# Substitutions in a minibinder against a Flavobacteriaceae integrase-like protein

The starting design is a helical minibinder of 79 residues with no reliably predicted position on its target, an integrase-like protein from Flavobacteriaceae. All structures and binding effects here are computed, not measured.

Target: MKIHILFVLSKGEINSKGLCPIRCRITYNKKRKAFNTGLFVSPKYWNSRKQKILDSFEKSEFSNKQLSLISNAINQAFLILQIQEKDFTVEDVYKLYKGEKLEKEYHTVECFESYLEELKSLIGIDLKQSTWNKFYYVKNDLVSFMLIKERKLDIINRFFGIILA

Starting binder: SEVEELKAEIDELDISDEAKRLLKMMVRLGAGRDISAMEQAIKDLQDYIENNPIDKENRRLYYIFLRNLNLKIIILQSQ

Predicted complex (target, then binder):
């Protein structure tokens, strides 16, 4: 039994800019689950047969790469469930896919901290101290919020170590 | 032990006592080989997620726990 992945336009939900949300629909064992990809396209630039945004549309390369990454992540989740060779549902595939995506999002604070350290060397050259201070205060607010995220990331990584031992 | 240290870290999270219990159970089970108990723990956390108000960040944490314990089951079944 194979999983089927289909990107579809939600034509009833066109936004004020004339862009239509792209949804992902996964089908397995006669059941299906749909979710928003977070990507939008003008309907005339969507090729449903090729499952791609036409190259003439703005940001088509980025959006098509994102669609491909979504498809690959879903196939990876499906393969994991297939290897265990027990009954599972399309909802199980979605939940596993979603957990993998959320883990990758935890790295944002590390990128932001690295960026602020690089900017520090530019103070007095291309960047005012007051501007850097504003970014620093935004980082501190984010880090206070993200202290729970870093603790959660540490917990996640240590749990992963336990299961692999 | 690593299991007990991690359970203590879970106790420090700002989540419900039921969520703490569920996550600590999964950590303990992840160190063992009891697949039937792992499957039940996965179902219990799935039910908790579906029946309780959960903020976005904690929902992410719970789904990753589900993924990790499912991976453990796959590893054990491949041996």
């Amino acid at each position: 039994m194979k999983i089927h992945i289909l990107f579809v336009l939600s034509k009833g939900e066109i936004n004020s800019k004339g862009l239509c949300p792209i949804r992902c629909r996964i089908t397995y064992n006669k059941k299906r689950k749909a979710f928003n990809t977070g990507l939008f396209v003008s309907p005339k630039y969507w090729n449903s047969r090729k499952q791609k945004i036409l190259d003439s549309f703005e940001k088509s390369e980025f959006s098509n790469k994102q669609l491909s990454l979504i498809s690959n992540a879903i196939n990876q989740a499906f393969l994991i469930l297939q290897i265990q060779e027990k009954d599972f549902t399309v909802e199980d595939v979605y939940k596993l896919y979603k957990g993998e995506k959320l883990e990758k999002e935890y790295h944002t604070v590390e990128c932001f901290e690295s960026y602020l350290e690089e900017l520090k060397s530019l103070i007095g050259i291309d960047l005012k101290q007051s501007t850097w201070n504003k970014f620093y205060y935004v980082k501190n607010d984010l880090v206070s919020f993200m202290l729970i995220k870093e603790r959660k990331l540490d917990i996640i990584n240590r749990f992963f170590g336990i299961i692999l031992a | 032990s690593e299991v007990e240290e991690l359970k203590a870290e879970i106790d420090e999270l700002d989540i419900s006592d039921e969520a703490k219990r569920l996550l600590k159970m999964m950590v303990r089970l992840g160190a063992g080989r009891d697949i039937s108990a792992m499957e039940q723990a996965i179902k219990d956390l799935q039910d908790y997620i579906e029946n309780n108000p959960i903020d976005k960040e904690n929902r992410r944490l719970y789904y990753i726990f589900l993924r990790n314990l499912n991976l453990k089951i796959i590893i054990l079944q491949s041996q």

Each candidate carries substitutions in the binder and is compared with the template, the best design so far.

## Leu61→Met/Arg67→Phe

Both positions lie in helix 4, with no dependable starting contacts. Is this pair predicted to enhance binding?

Result: Yes, greatly, and it becomes the template. Met61 rests on target Lys152 and Ile156. Phe67 meets target Gln76, Ile80, Val138 and Leu142, with a backbone hydrogen bond to Gln76. This largely nonpolar patch plausibly prefers a ring to a charge, though neither substitution is tested alone.

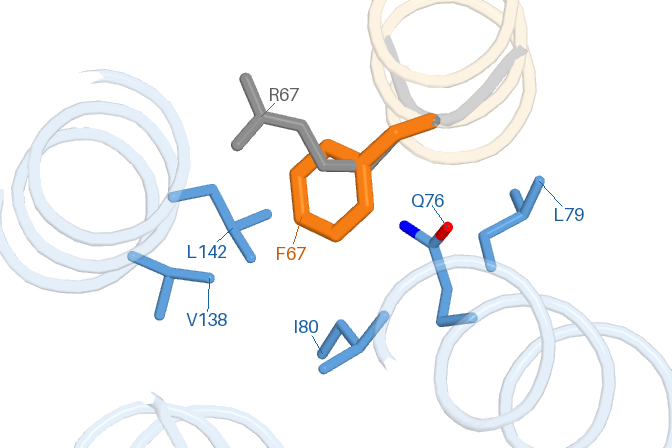
Arg67→Phe near target Gln76, Ile80 and Leu142, with the old binder overlaid on the new pose (old side chain gray, new orange, target blue). Each close-up shows one of several predicted models, with close polar atoms joined by dashes; the text counts only contacts that most of the models share.

## Leu13→Val/Ile74→Met

Loop residue Leu13 touches target Arg151, Lys152 and Ile155; Ile74, in helix 4, touches target Asn72, Gln76 and Leu119. What binding outcome is expected?

Result: Likely impaired. Val13 loses Ile155, and Met74 trades Gln76 for target Phe135. Either change could loosen the fit.

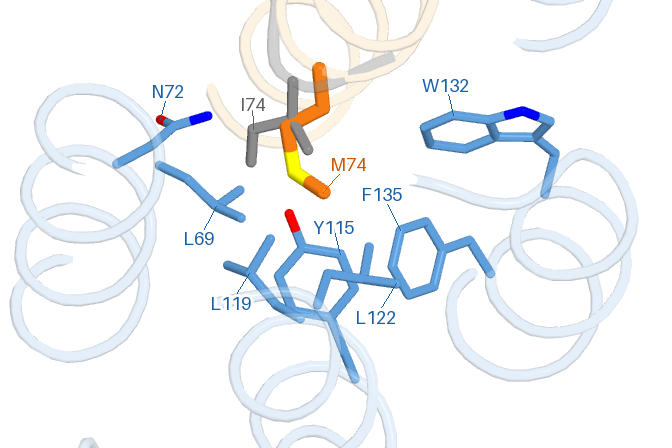
Ile74→Met near target Asn72, Leu119 and Phe135.

## Val3→Thr/Arg60→Leu

Val3, in helix 1, contacts target Ile162. Arg60, in helix 4, lies against target Met146 and forms a salt bridge with Glu85. Predicted verdict?

Result: Strongly detrimental, leaving no reliable pose. Leucine cannot pair with Glu85 and threonine is more polar than valine; either may matter.

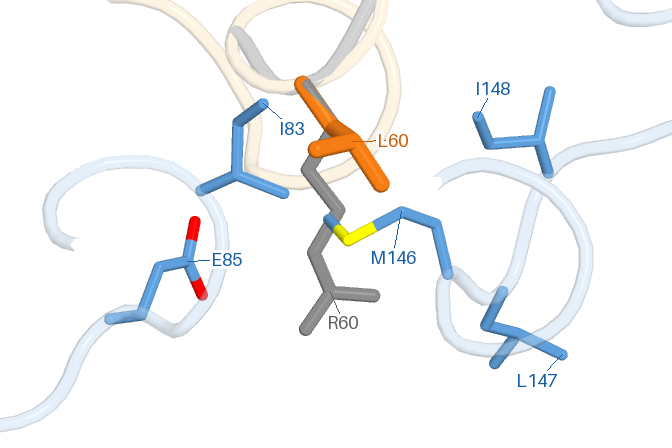
Arg60→Leu overlaid on the template's pose, near target Glu85 and Met146.

## Phe65→Ile

Phe65, in helix 4, covers target Ile155 and Phe159. Does isoleucine enhance predicted binding?

Result: No, it reduces it. Ile65 keeps only Phe159, suggesting that the shorter side chain cannot span both residues.

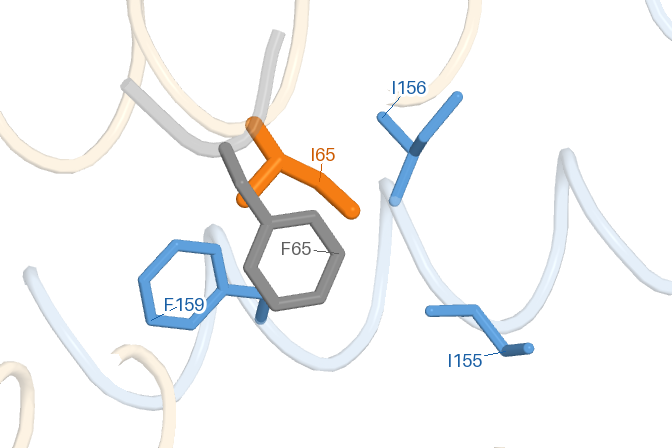
Phe65→Ile near target Ile155 and Phe159.

## Asn68→Phe

Asn68, in helix 4, sits against target Phe159 and Ile163. How is phenylalanine expected to compare?

Result: Likely improved, and carried forward. Phe68 reaches target Lys139, Ile156, Phe159 and Phe160. A ring probably fills this hydrophobic site better than a small polar amide.

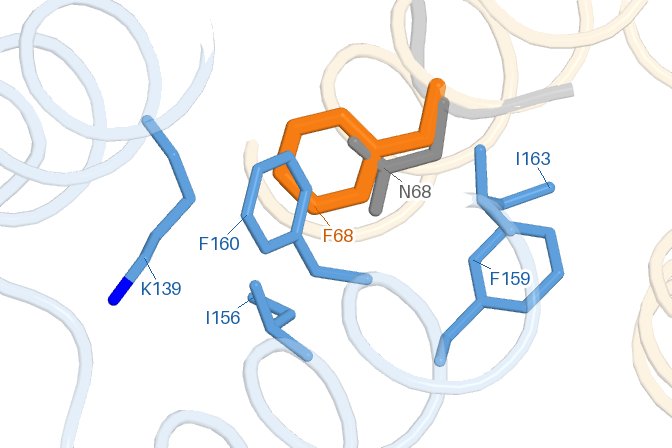
Asn68→Phe near target Ile156, Phe159 and Phe160.

## Met26→Leu/Phe65→Tyr

Met26, in helix 2, grazes target Phe159, which Phe65 contacts along with Ile155. Predicted verdict?

Result: Detrimental. Leu26 stays peripheral. Tyr65 adds target Ile156 and a hydrogen bond to Ile155's backbone, but binder Glu2 loses its salt bridge with target Arg158. The hydroxyl may displace helix 1, although Leu26 could also contribute.

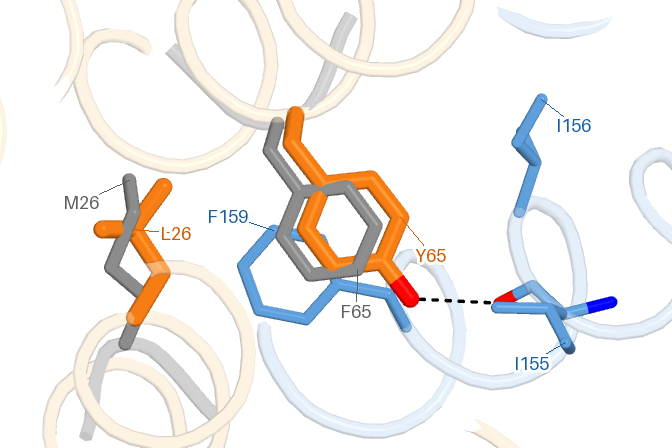
Met26→Leu/Phe65→Tyr near target Ile155, Ile156 and Phe159.

## Ser78→Asn

Ser78, late in helix 4, brushes the target from Leu122 to Leu127. Should asparagine enhance binding?

Result: No, predicted binding falls sharply. Asn78 presses on Leu127, while distant binder Arg60 loses its salt bridge. The bulkier amide may shift the whole helix.

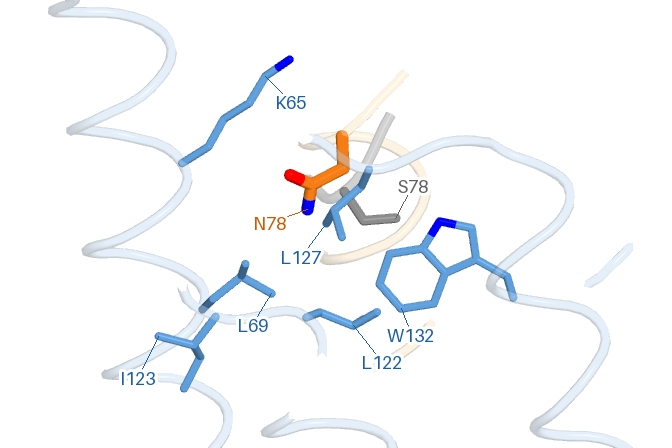
Ser78→Asn near target Leu122 and Leu127.

## Leu66→Lys

Leu66, midway along helix 4, rests on target Leu79. What is the expected effect on binding?

Result: Likely much impaired, with no dependable placement. A charge probably suits this leucine contact poorly.

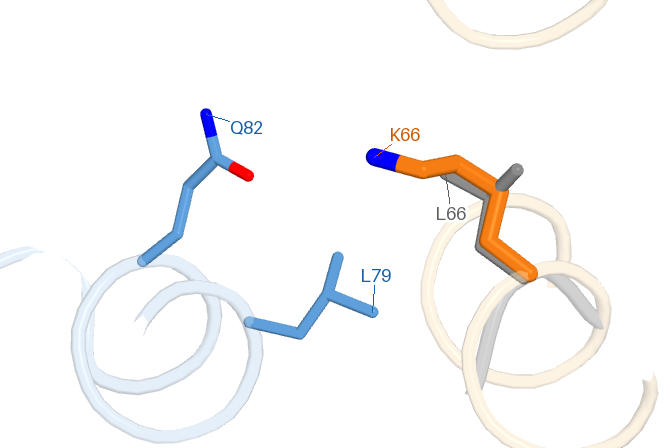
Leu66→Lys overlaid on the template's pose, near target Leu79 and Gln82.

## Leu6→Gln

Leu6, in helix 1, nestles against target Ile155, Arg158 and Phe159. Predicted verdict?

Result: Strongly detrimental. Gln6 hydrogen-bonds to the backbone of Ile155 and Phe159, but binder Ile10 and Leu13 each lose a contact. The new bonds apparently cannot replace hydrophobic packing.

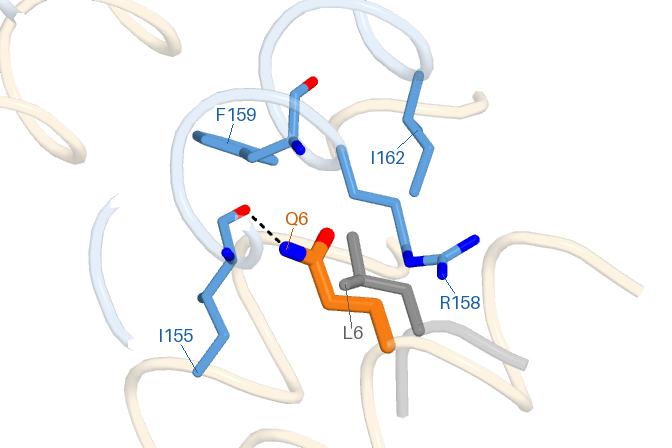
Leu6→Gln near target Ile155, Arg158 and Phe159.

## Ile74→Val

Ile74 now touches target Leu69, Asn72 and Leu119. Is valine predicted to enhance binding?

Result: No, it greatly reduces it. Val74 keeps these partners and adds target Trp132, so local contacts do not explain the drop. Losses at binder Arg60, Phe67 and Asn70 suggest a shifted helix.

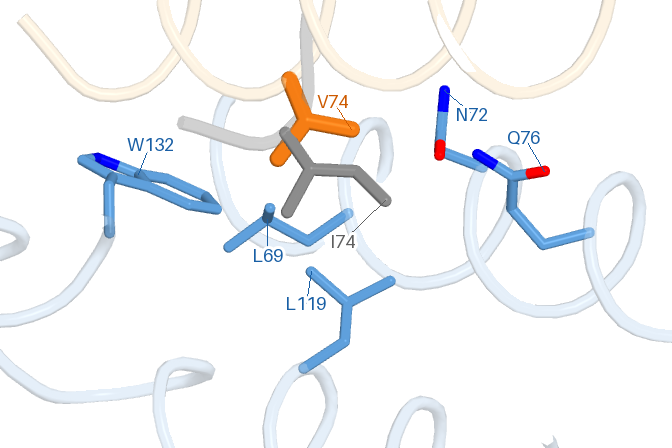
Ile74→Val near target Leu69, Leu119 and Trp132.

## Phe67→Ala/Asn70→Glu

Phe67 sits among target residues including Leu79, Ile80, Tyr115 and Leu142. Asn70, a turn along, touches target Asn72 and Gln76. What outcome is expected?

Result: Likely much impaired; the pose becomes uncertain. Removing the ring probably empties the pocket, though the new charge may also hurt.

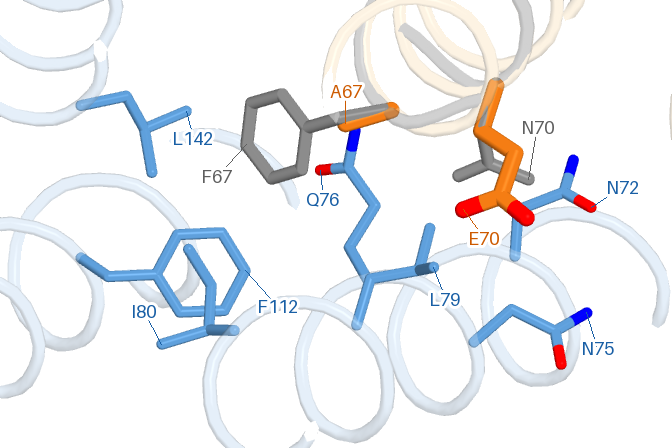
Phe67→Ala/Asn70→Glu overlaid on the template's pose, near target Asn72, Gln76 and Ile80.

## Ile73→Val/Gln77→Leu

In helix 4, Ile73 skims target Asn72 and Gln77 hydrogen-bonds to target Ser68. Predicted verdict?

Result: Neutral, so the template stays. Val73 remains marginal, while Leu77 replaces the hydrogen bond with packing on target Ser68 and Leu69, perhaps an even trade.

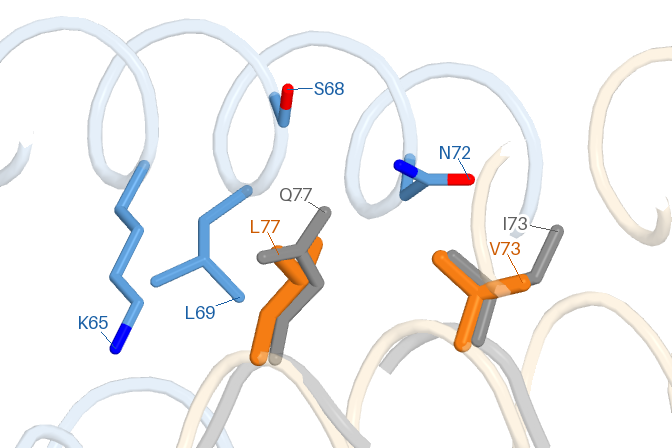
Ile73→Val/Gln77→Leu near target Ser68, Leu69 and Asn72.

## Tyr63→Leu

Tyr63, in helix 4, lies on target Gln82 and Ile83. Does leucine enhance predicted binding?

Result: Yes, and it joins the template. Leu63 keeps both partners, so its own contacts do not explain the gain. Its smaller size may let neighbors settle, as binder Glu57 now reaches target Ile148.

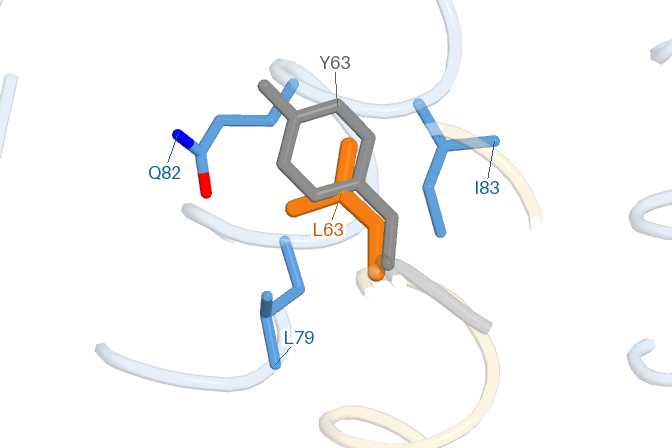
Tyr63→Leu near target Gln82 and Ile83.

## Phe67→Glu/Ile75→Thr

Phe67 occupies its pocket by target Ile80 and Leu142; Ile75, further along helix 4, contacts target Leu127, Trp132 and Phe135. How is binding expected to compare?

Result: Likely much impaired, without a reliable pose. Both substitutions bring polar groups to hydrophobic surfaces, and either could be responsible.

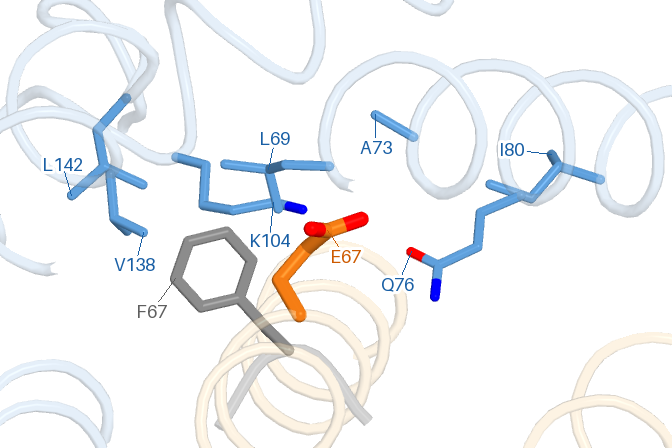
Phe67→Glu near target Gln76, Ile80 and Leu142.

## Lys56→Arg

Lys56, at the start of helix 4, hardly reaches target Glu85. Predicted verdict?

Result: Neutral, and not retained. Arg56 forms a salt bridge with Glu85, which may add little because binder Arg60 already pairs with it.

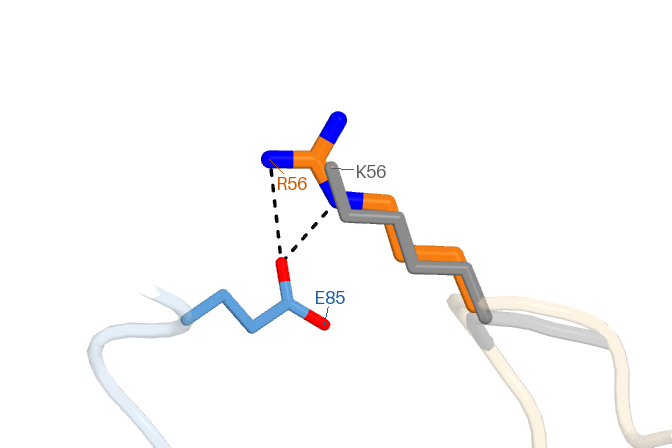
Lys56→Arg near target Glu85.

## Lys56→Arg/Arg60→Gln

Lys56 is only loosely near target Glu85, while Arg60 pairs with it and touches target Met146. Is this combination predicted to enhance binding?

Result: Yes, and both are carried forward. Arg56 takes over the salt bridge and hydrogen-bonds to Met146's backbone. Gln60 hydrogen-bonds to the backbone of target Ile83 and packs against target Met146 and Ile148. Since Arg56 alone is neutral, Gln60 makes the difference here, perhaps by relieving charge crowding. It is not tested without Arg56.

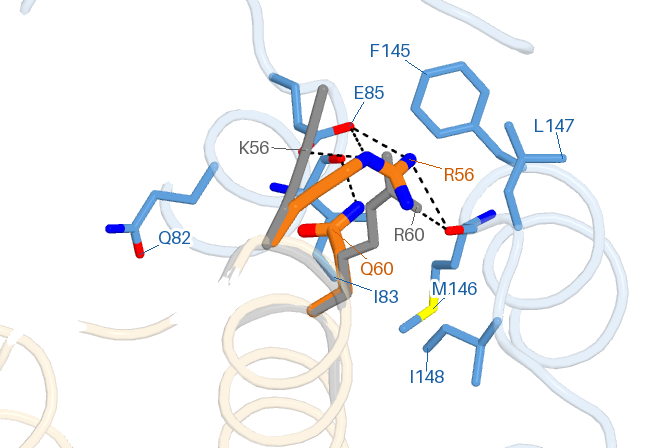
Lys56→Arg/Arg60→Gln near target Ile83, Glu85 and Met146.

## Phe67→Ile/Phe68→Asn

Phe67 reaches as far as target Tyr115, Val138 and Leu142; Phe68 contacts target Lys139, Ile156, Phe159 and Phe160. What binding outcome is expected?

Result: Likely impaired. Ile67 stays near target Leu79 and Ile80 but loses those three partners, and Asn68 touches only target Phe159 and Ile163. Both sites are probably underfilled.

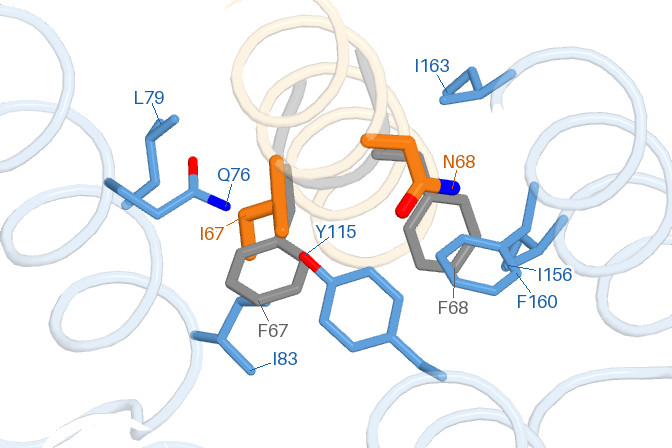
Phe67→Ile/Phe68→Asn near target Leu79, Tyr115 and Phe160.

## The final design

The best design carries Lys56→Arg/Arg60→Gln/Leu61→Met/Tyr63→Leu/Arg67→Phe/Asn68→Phe. It has a confidently modelled interface and far better predicted binding than the start.

Final binder: SEVEELKAEIDELDISDEAKRLLKMMVRLGAGRDISAMEQAIKDLQDYIENNPIDRENRQMYLIFLFFLNLKIIILQSQ

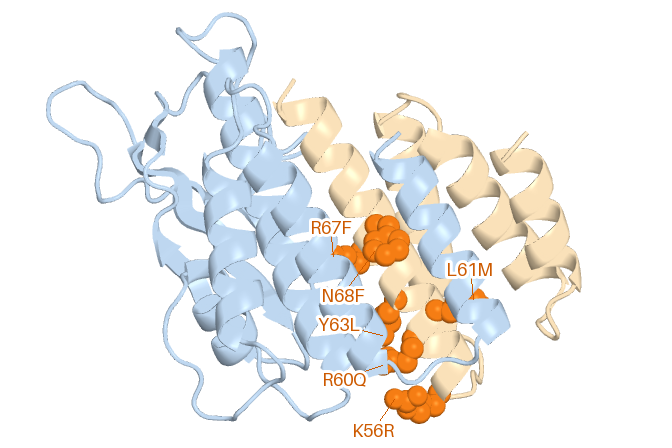
The final complex, with the target pale blue, the binder pale orange and substituted side chains as orange spheres.

## What this target wants

The predictions favor a hydrophobic face along binder helix 4, centered on two rings: Phe67 by target Ile80, Val138 and Leu142, and Phe68 by target Phe159 and Phe160. Binder Met61, Ile64, Phe65 and helix 1's Leu6 cover the target's Ile155–Phe159 stretch. Binder Leu63 and Leu66 pack on target Ile83 and Leu79, while Ile74 and Ile75 meet target Leu119 and Trp132.

At the rim, they favor binder Arg56 with a neutral Gln60 beside target Glu85. Glutamates in helix 1 pair with target Arg151 and Arg158, though their importance is untested.

They disfavor polar or charged replacements for binder Leu6 and Leu66, smaller side chains at 65 and 74, and asparagine in place of the small Ser78. Every candidate that gives up Phe67 fares worse, always alongside a second substitution. An added hydrogen bond or salt bridge does not by itself ensure better predicted binding.